# Redesigning a minibinder for a DUF4920 domain-containing protein

The target is a DUF4920 domain-containing protein from Sphingobacteriaceae.

Target sequence: MKKIILSLTFCLFTAFAFAQDATSFEGKSFGEGVKKGDVITTAEVDAKLGKDTKKNMKVTGVVTLVCQKKGCFMNLALPNGETMFVNFKDYAFFMPKDLAGKKVVVDGFAERKETSVEDLKHFAEDAKKSEAEIAKITKPKKEIVFEAKGVVILEN

Starting binder: DEEEEGDDERERRRRERKEIAKLIYYLQTRIRFLQSSGSSPEIERIIDVFDILIDLLLELRAELRQ

Co-folded model of the target and the binder:
């Protein structure tokens, strides 16, 4: 009797674990979709990369901006008001332009990138920044970017 | 001789695809900075030009894939 009771309890716990592992990304899917596996938040990406320059992962976050022309990139919110740039593998798919404020899961890789001072100054000139603002650009910008092979928009 | 030219051409196409991907990334980065700087007709025109260039680069990259 104790062995039967323990087996029934184990099956119930196993069923719970399978239900959690089968977490559905029931939202609208793009590209290759999002494969099953552990999903981290944008706040955890830096720690997940550790000393690596590039690493595969699945990331959930809130969209702060989508490219208004083709939806060919987007930004996800980071904890301190920063953003993570997301582009799409081979540009095989694009995001709806009205995605800002919605939560997504991206499947692909994160990569540490550096933008040179020279490029940052050119970008600031493109954006019509003042000479005083441009002169303040003295250090390269280090950031984490993401290339997604698949995206799911979370409905709920 | 033609066999060697085929292998050399494939390697050149691979290098060219890599350079095109760098240009696309650079143009996307410029668009990203422009959009974070606000909206104006001048900024929108610059973004439109970069989008056209990205479209052309994507077509060129696709032609080099095979």

All structures and outcomes here are computed predictions, unconfirmed by experiment.

## Round 1: I47D

Ile47, on the binder's second helix, only grazes the target's Lys69. Applied to the starting design, I47D is predicted to be roughly neutral for binding and is not kept.

Asp47 forms a salt bridge with Lys69, and binder Tyr26 gains contact with target Asp119. The new charge pair may only just repay the cost of shedding water.

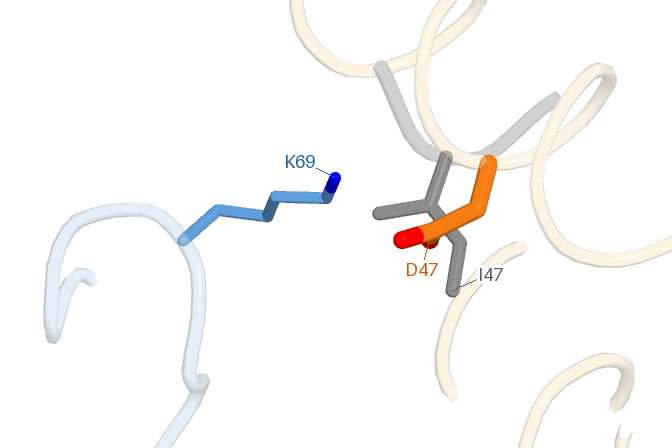
I47D beside Lys69, with the old side chain in gray, the new one in orange and the target in blue. Here and below, any dashes link polar atoms that lie close in one sampled model; the text follows the consensus of the predictions, so the two can differ.

## Round 2: I31W and R32V

On the binder's first helix, Ile31 and Arg32 both rest against target Phe73. Arg32 also touches the target's Phe85 and pairs with its Glu143, near the like charge of Lys141. Relative to the running best, I31W with R32V weakens the predicted association, and both are dropped.

The binder has no reliable placement. Added bulk or the missing salt bridge could be responsible.

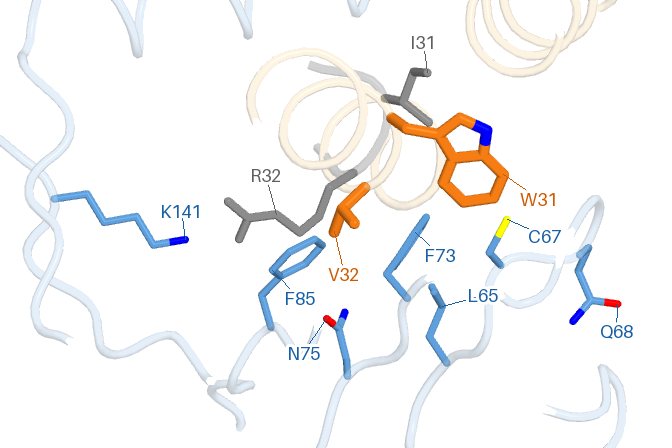
I31W and R32V among target residues including Phe73, Phe85 and Lys141.

## Round 3: L58V

The binder's Leu58, on helix 2, leans on target Tyr91. With L58V, the binder is expected to perform much like the running best, so leucine stays.

Valine still reaches Tyr91, which may explain the tolerance. Elsewhere, binder Phe33 picks up target Ala124, while binder Gln28 loses its hold on Tyr91 and its hydrogen bond to the target's Cys72 backbone.

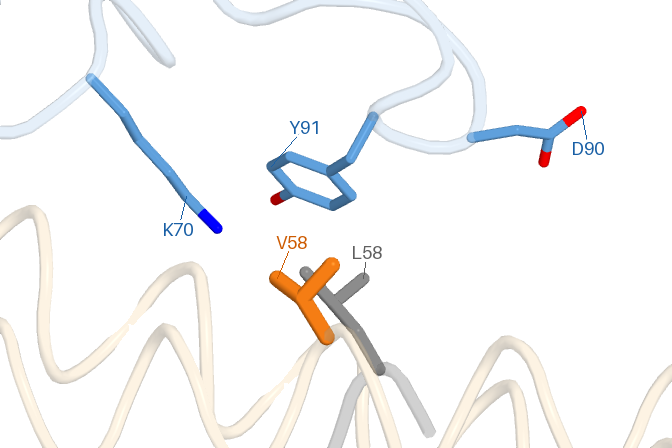
L58V near target Lys70, Asp90 and Tyr91.

## Round 4: R30Q

Arg30, on binder helix 1, lies against target Phe123 and forms a salt bridge with target Asp126. After R30Q, the design ends up binding about as well as before in the prediction, and arginine remains.

Gln30 keeps the Phe123 contact without the salt bridge. That charge pair seems dispensable, though several other contacts shift too.

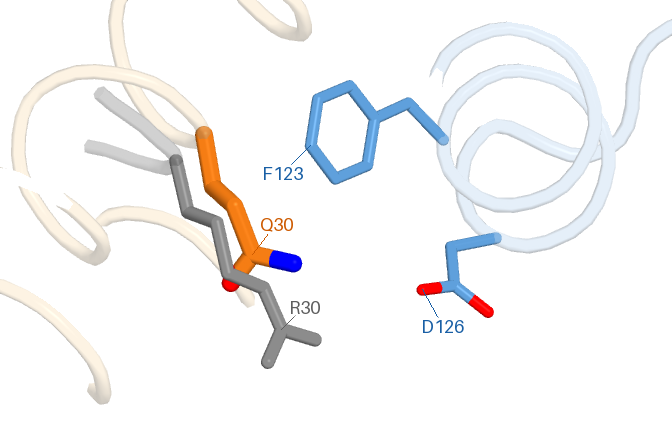
R30Q beside target Phe123 and Asp126.

## Round 5: F33N

The binder's Phe33 extends from helix 1 to the target's Leu120 and Phe123. Applied to the running best, F33N is predicted to favor binding and is carried forward.

Asn33 touches only Phe123. Binder Arg32 gains hydrogen bonds to target Asn75 and the Thr83 backbone, while binder Gln28 lets go of target Tyr91. Removing the bulky ring may let the helix settle more comfortably.

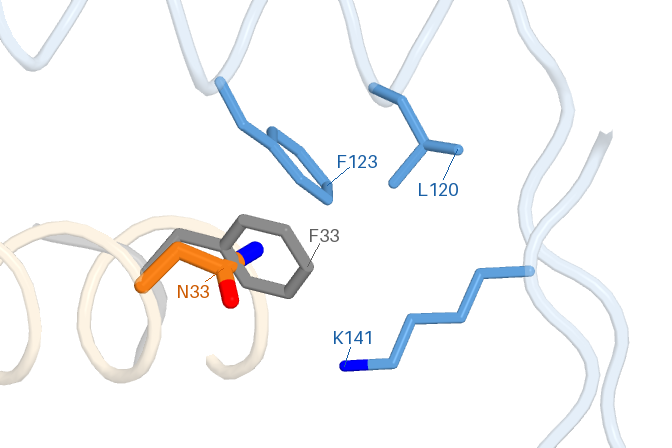
F33N with target Leu120, Phe123 and Lys141.

## Round 6: R32Q and Q35W

Binder Arg32 now engages the target's Phe73, Asn75, Thr83, Phe85 and Glu143. A turn along the helix, Gln35 touches target Leu65. Together, R32Q and Q35W weaken the modelled association relative to the running best, and neither is kept.

No dependable bound structure emerges. Glutamine cannot replace arginine's charge and tryptophan may crowd the surface, but their effects cannot be separated.

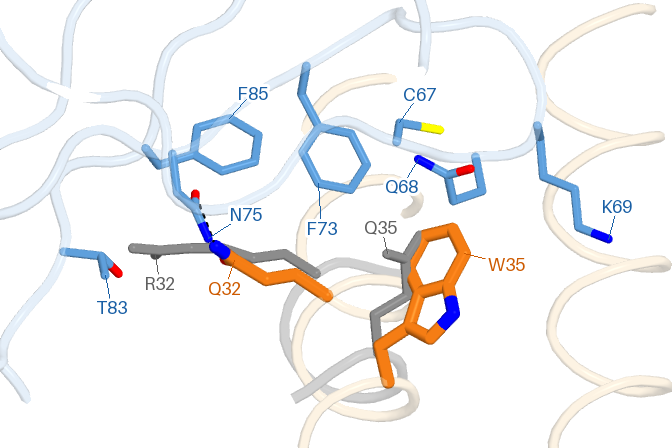
R32Q and Q35W near target residues including Gln68, Phe73 and Phe85.

## Round 7: R32V

R32V alone replaces the binder arginine that lies across target Phe73 and Phe85 and pairs with Glu143. The variant is predicted to underperform the running best by a wide margin and is discarded.

Its position on the target is uncertain. Valine is short, uncharged and a poorer helix former, so it probably cannot do any of arginine's jobs here.

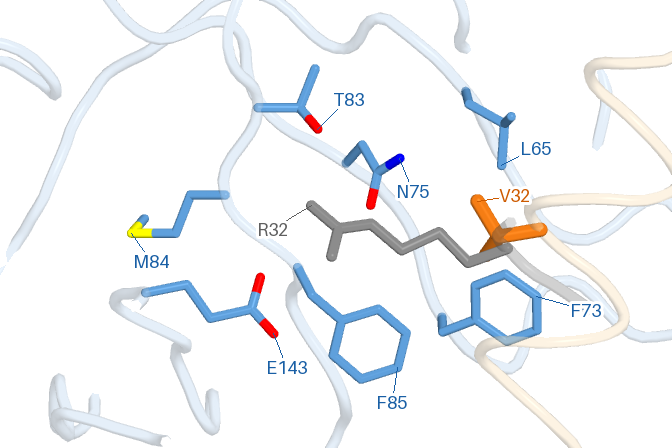
R32V with target residues including Phe73, Phe85 and Glu143.

## Round 8: L58I

L58I moves the branch point of the binder side chain resting on target Tyr91. The design ends up with better predicted binding, and Ile58 joins Asn33 in the running best.

Ile58 touches the same tyrosine, so the contacts do not explain the gain. Its shape may simply fit the ring better.

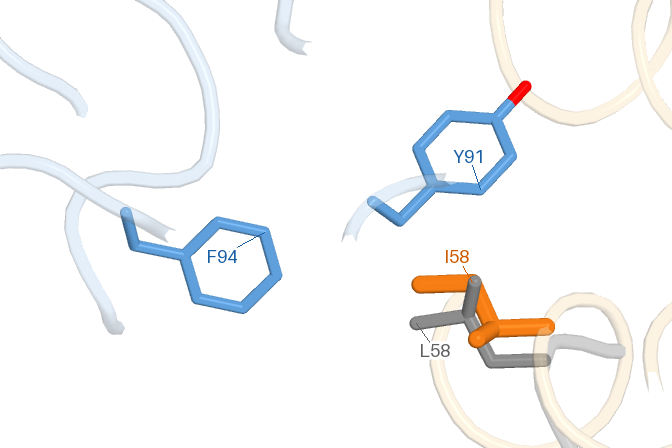
L58I beside target Tyr91 and Phe94.

## Round 9: R32Y

R32Y puts an aromatic ring where binder Arg32 meets target Phe73, Phe85 and their polar neighbors. Applied to the running best, it strongly disfavors predicted binding and is rejected.

Tyr32 touches target Leu65 and Phe73, but gives up Phe85, the hydrogen bonds and the Glu143 salt bridge. Binder Ile31 also leaves Phe73. A rigid, neutral ring appears to be a poor replacement for a flexible chain with a positive tip.

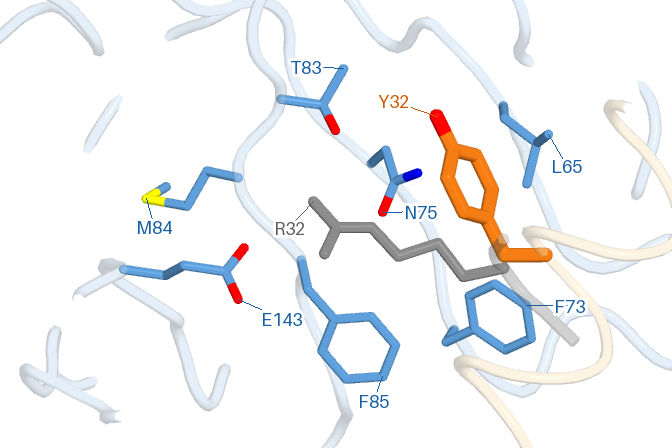
R32Y with target residues including Leu65, Phe73 and Glu143.

## Round 10: R30M and Q35F

Binder Arg30 contacts target Phe123 and Asp126, while binder Gln35 now hydrogen bonds to the target backbone at Val66 and Gln68. Relative to the running best, R30M with Q35F greatly weakens the computed association. Both are dropped.

Met30 keeps both neighbors, minus the salt bridge. Phe35 rests on target Leu65 and Gln68 without hydrogen bonding, and binder Arg32 loses its bonds to target Asn75 and Thr83. Since position 30 tolerates losing its charge in round 4, Phe35 is the likelier cause, though it is not tested alone.

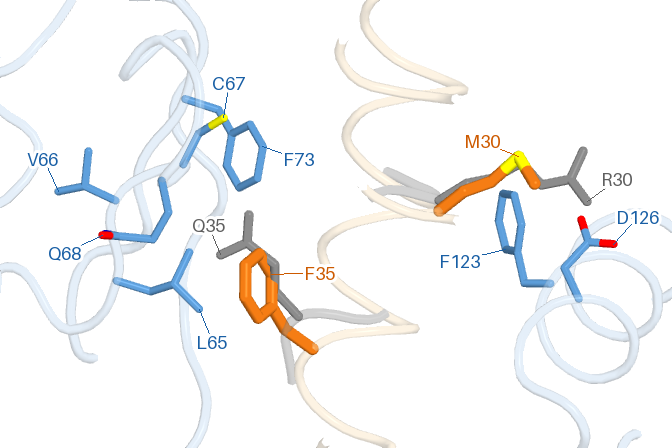
R30M and Q35F near target residues including Val66, Gln68, Phe123 and Asp126.

## Round 11: R30P

R30P replaces the same binder arginine, next to target Phe123 and Asp126, with proline. The binder is predicted to fall far short of the running best, which stands.

No trustworthy placement is found. Proline lacks the backbone NH needed for helical hydrogen bonding, so it likely distorts helix 1 in the middle of the binding surface.

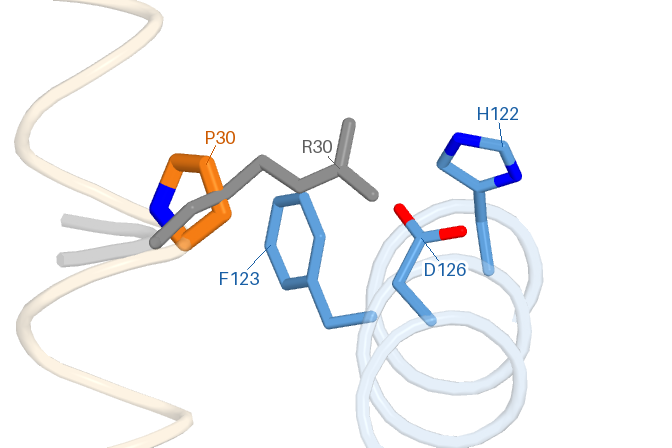
R30P beside target His122, Phe123 and Asp126.

## Round 12: D51V

Asp51, on binder helix 2, lies against target Lys69 and forms a salt bridge with target Lys70. With D51V, predicted binding ends up far worse, so aspartate stays.

The complex cannot be modelled with confidence. A plausible reason is that a nonpolar side chain leaves this positively charged loop short of a negative partner.

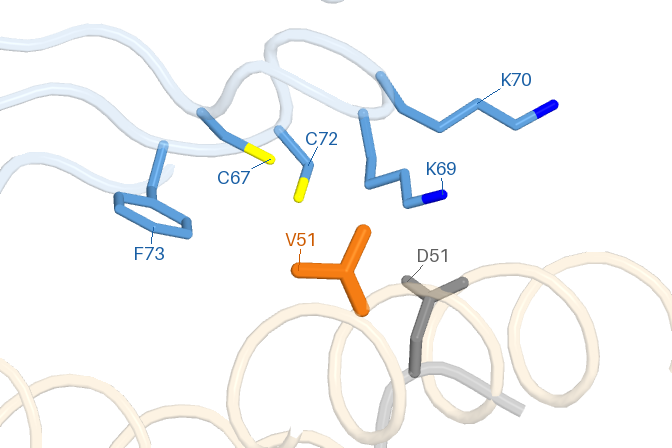
D51V near target residues including Lys69 and Lys70.

## Round 13: Q35L

Binder Gln35 touches target Gln68 and hydrogen bonds to the backbone there and at Val66. Applied to the running best, Q35L is predicted to disfavor binding sharply and is not kept.

Leu35 settles on target Leu65 instead, and binder Asp51 loses its salt bridge to target Lys70. Leucine is close to glutamine in size, which points to the amide as the important feature.

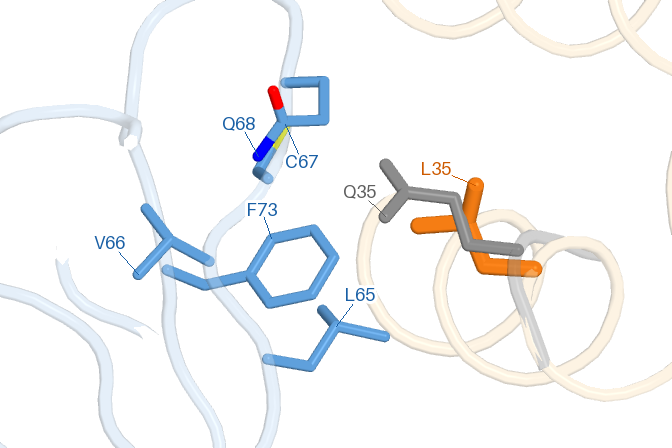
Q35L with target Leu65 through Gln68, and Phe73.

## Round 14: Q35A

Q35A trims the binder glutamine that bonds to target Val66 and Gln68 down to a methyl group. The predicted association is much weaker than the running best's, and glutamine remains.

There is no convincing bound arrangement. Alanine suits helices and is unlikely to clash, so the missing amide is again the probable cause.

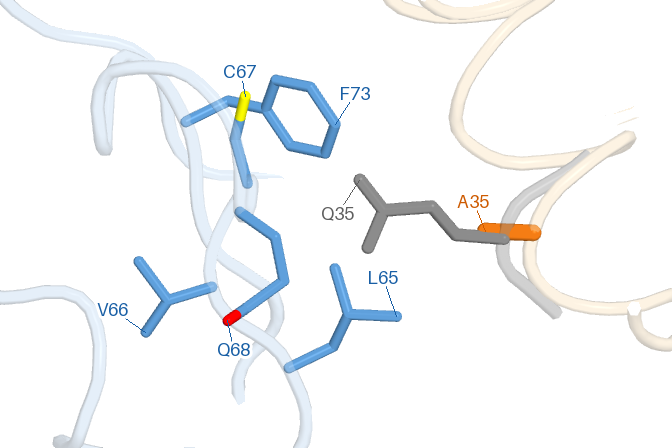
Q35A beside target residues including Val66 and Gln68.

## Round 15: Y26E and L34F

On binder helix 1, Tyr26 covers target Asp119 and Phe123, and Leu34 touches target Asp126. With Y26E and L34F, the binder is expected to underperform the running best, so both are set aside.

Glu26 makes no lasting contact, whereas Phe34 reaches target Asp126 and Ala127. Binder Gln35 loses its hydrogen bond to target Gln68. Trading a ring for a negative charge near Asp119 may hurt, but either substitution could contribute.

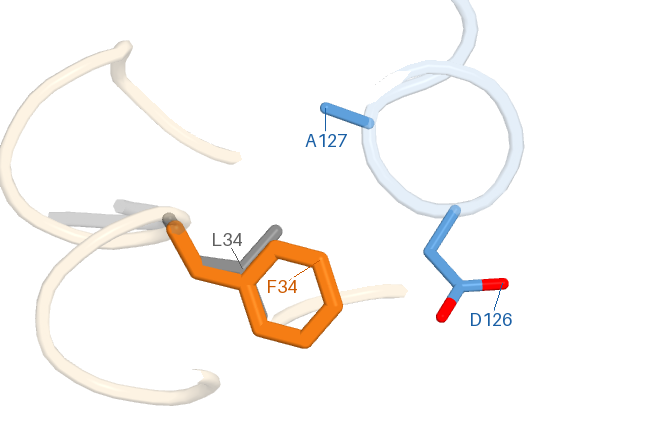
L34F beside target Asp126 and Ala127.

## Round 16: Q28D

Gln28, on binder helix 1, nestles among the target's Cys72, Phe73 and Phe85, hydrogen bonding to the Cys72 backbone and to target Asn87. After Q28D, the design ends up with far worse modelled binding and is discarded.

Asp28 stays in that niche but makes neither hydrogen bond, and nearby contacts rearrange. Aspartate is shorter and lacks a hydrogen bond donor, and its charge is probably costly beside two aromatic rings.

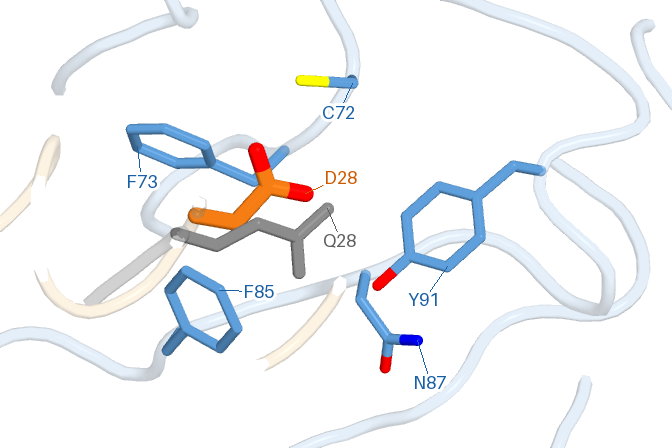
Q28D among target Cys72, Phe73, Phe85, Asn87 and Tyr91.

## Round 17: I58V

I58V removes one carbon from the binder isoleucine resting on target Tyr91. Applied to the running best, it disfavors predicted binding, so Ile58 stays.

Val58 still touches Tyr91, and binder Ile54 gains that contact as binder Arg61 loses it. Valine roughly matches leucine in round 3, so isoleucine's edge may come from combining leucine's size with valine's branching near the backbone.

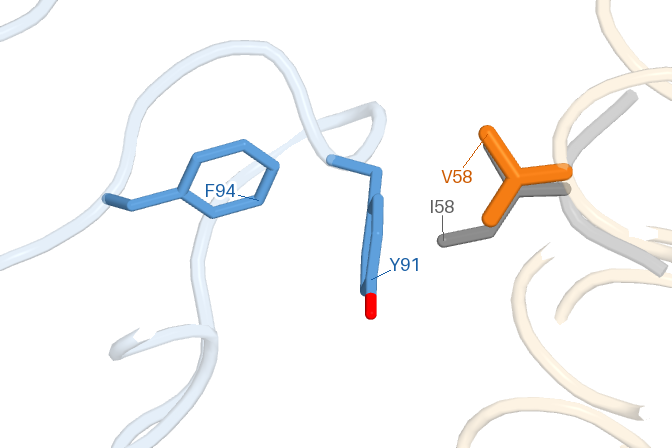
I58V beside target Tyr91 and Phe94.

## Round 18: T29L

Thr29, on binder helix 1, touches target Phe123. Relative to the running best, T29L strengthens the predicted association and is carried forward.

Leu29 spans target Phe85 and Phe123, and a larger, helix-friendly hydrophobic residue likely fills that space better. Binder Asn33 gains a hydrogen bond to the Phe123 backbone, and binder Arg17 pairs with target Asp90. Binder Arg32 loses its hydrogen bonds to target Asn75 and Thr83, suggesting that they are not essential.

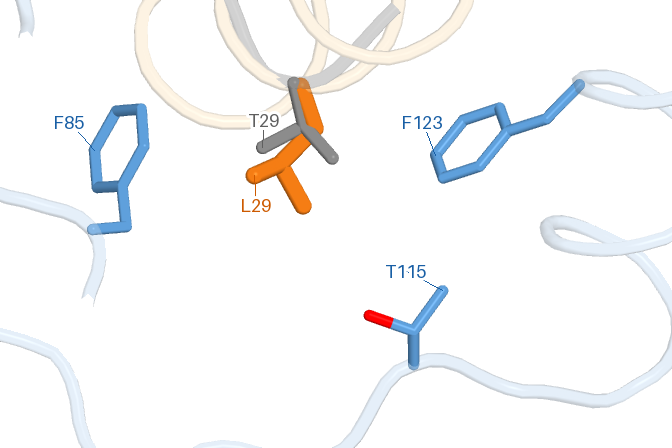
T29L with target Phe85, Thr115 and Phe123.

## Round 19: I46L and R61Y

On binder helix 2, Ile46 just brushes target Asp126, while Arg61 pairs with target Asp90 and touches the adjacent Tyr91. With I46L and R61Y, the binder is predicted to outperform the running best, and both are kept.

Leu46 now sits against Asp126. Tyr61 hydrogen bonds to Asp90 and lies along both it and Tyr91. Binder Arg65 forms a salt bridge with Asp90 as binder Arg17 releases it. Closer packing with the charge still paired may explain the gain, though neither substitution can be credited alone.

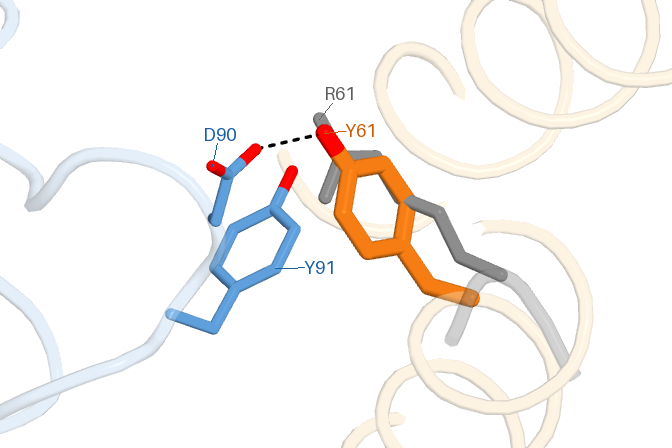
R61Y beside target Asp90 and Tyr91.

## The resulting design

The overall best carries T29L, F33N, I46L, L58I and R61Y. It is predicted to bind far better than the starting design, with a confidently modelled interface.

Final binder: DEEEEGDDERERRRRERKEIAKLIYYLQLRIRNLQSSGSSPEIERLIDVFDILIDLLIELYAELRQ

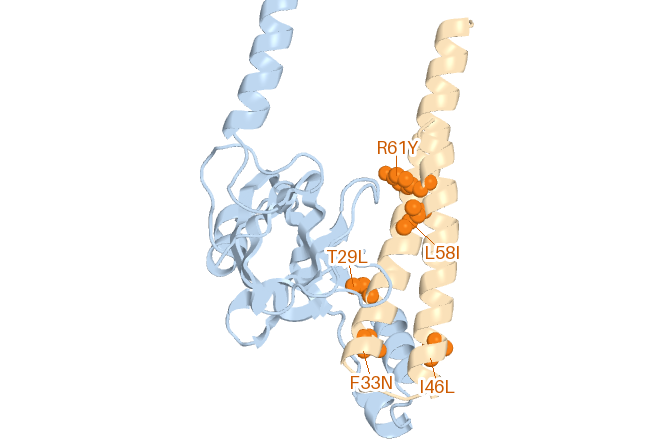
The whole final complex, with the target in pale blue, the binder in pale orange and side chains that differ from the start as orange spheres.

## What this target wants

The predictions favor long polar side chains at three positions on binder helix 1. Gln28 hydrogen bonds to target Cys72 and Asn87, Gln35 bonds to the target backbone at Val66 and Gln68, and Arg32 crosses target Phe73 and Phe85 to reach Glu143. Every single substitution tried at these positions carries a large predicted cost. Between them, the predictions prefer leucine at 29, bridging target Phe85 and Phe123, and the smaller, polar asparagine over phenylalanine at 33.

On binder helix 2, they favor an acidic Asp51 facing the target's Lys69 and Lys70, and isoleucine over leucine or valine at 58, against target Tyr91. Binder Leu46 and Tyr61 are favored as a pair.

The predictions argue against replacing the polar anchors with hydrophobic or aromatic residues, placing aspartate at 28, or putting proline into the binding stretch of helix 1. Salt bridges need judging one at a time: adding one at binder position 47 or removing one at 30 leaves predicted binding about the same.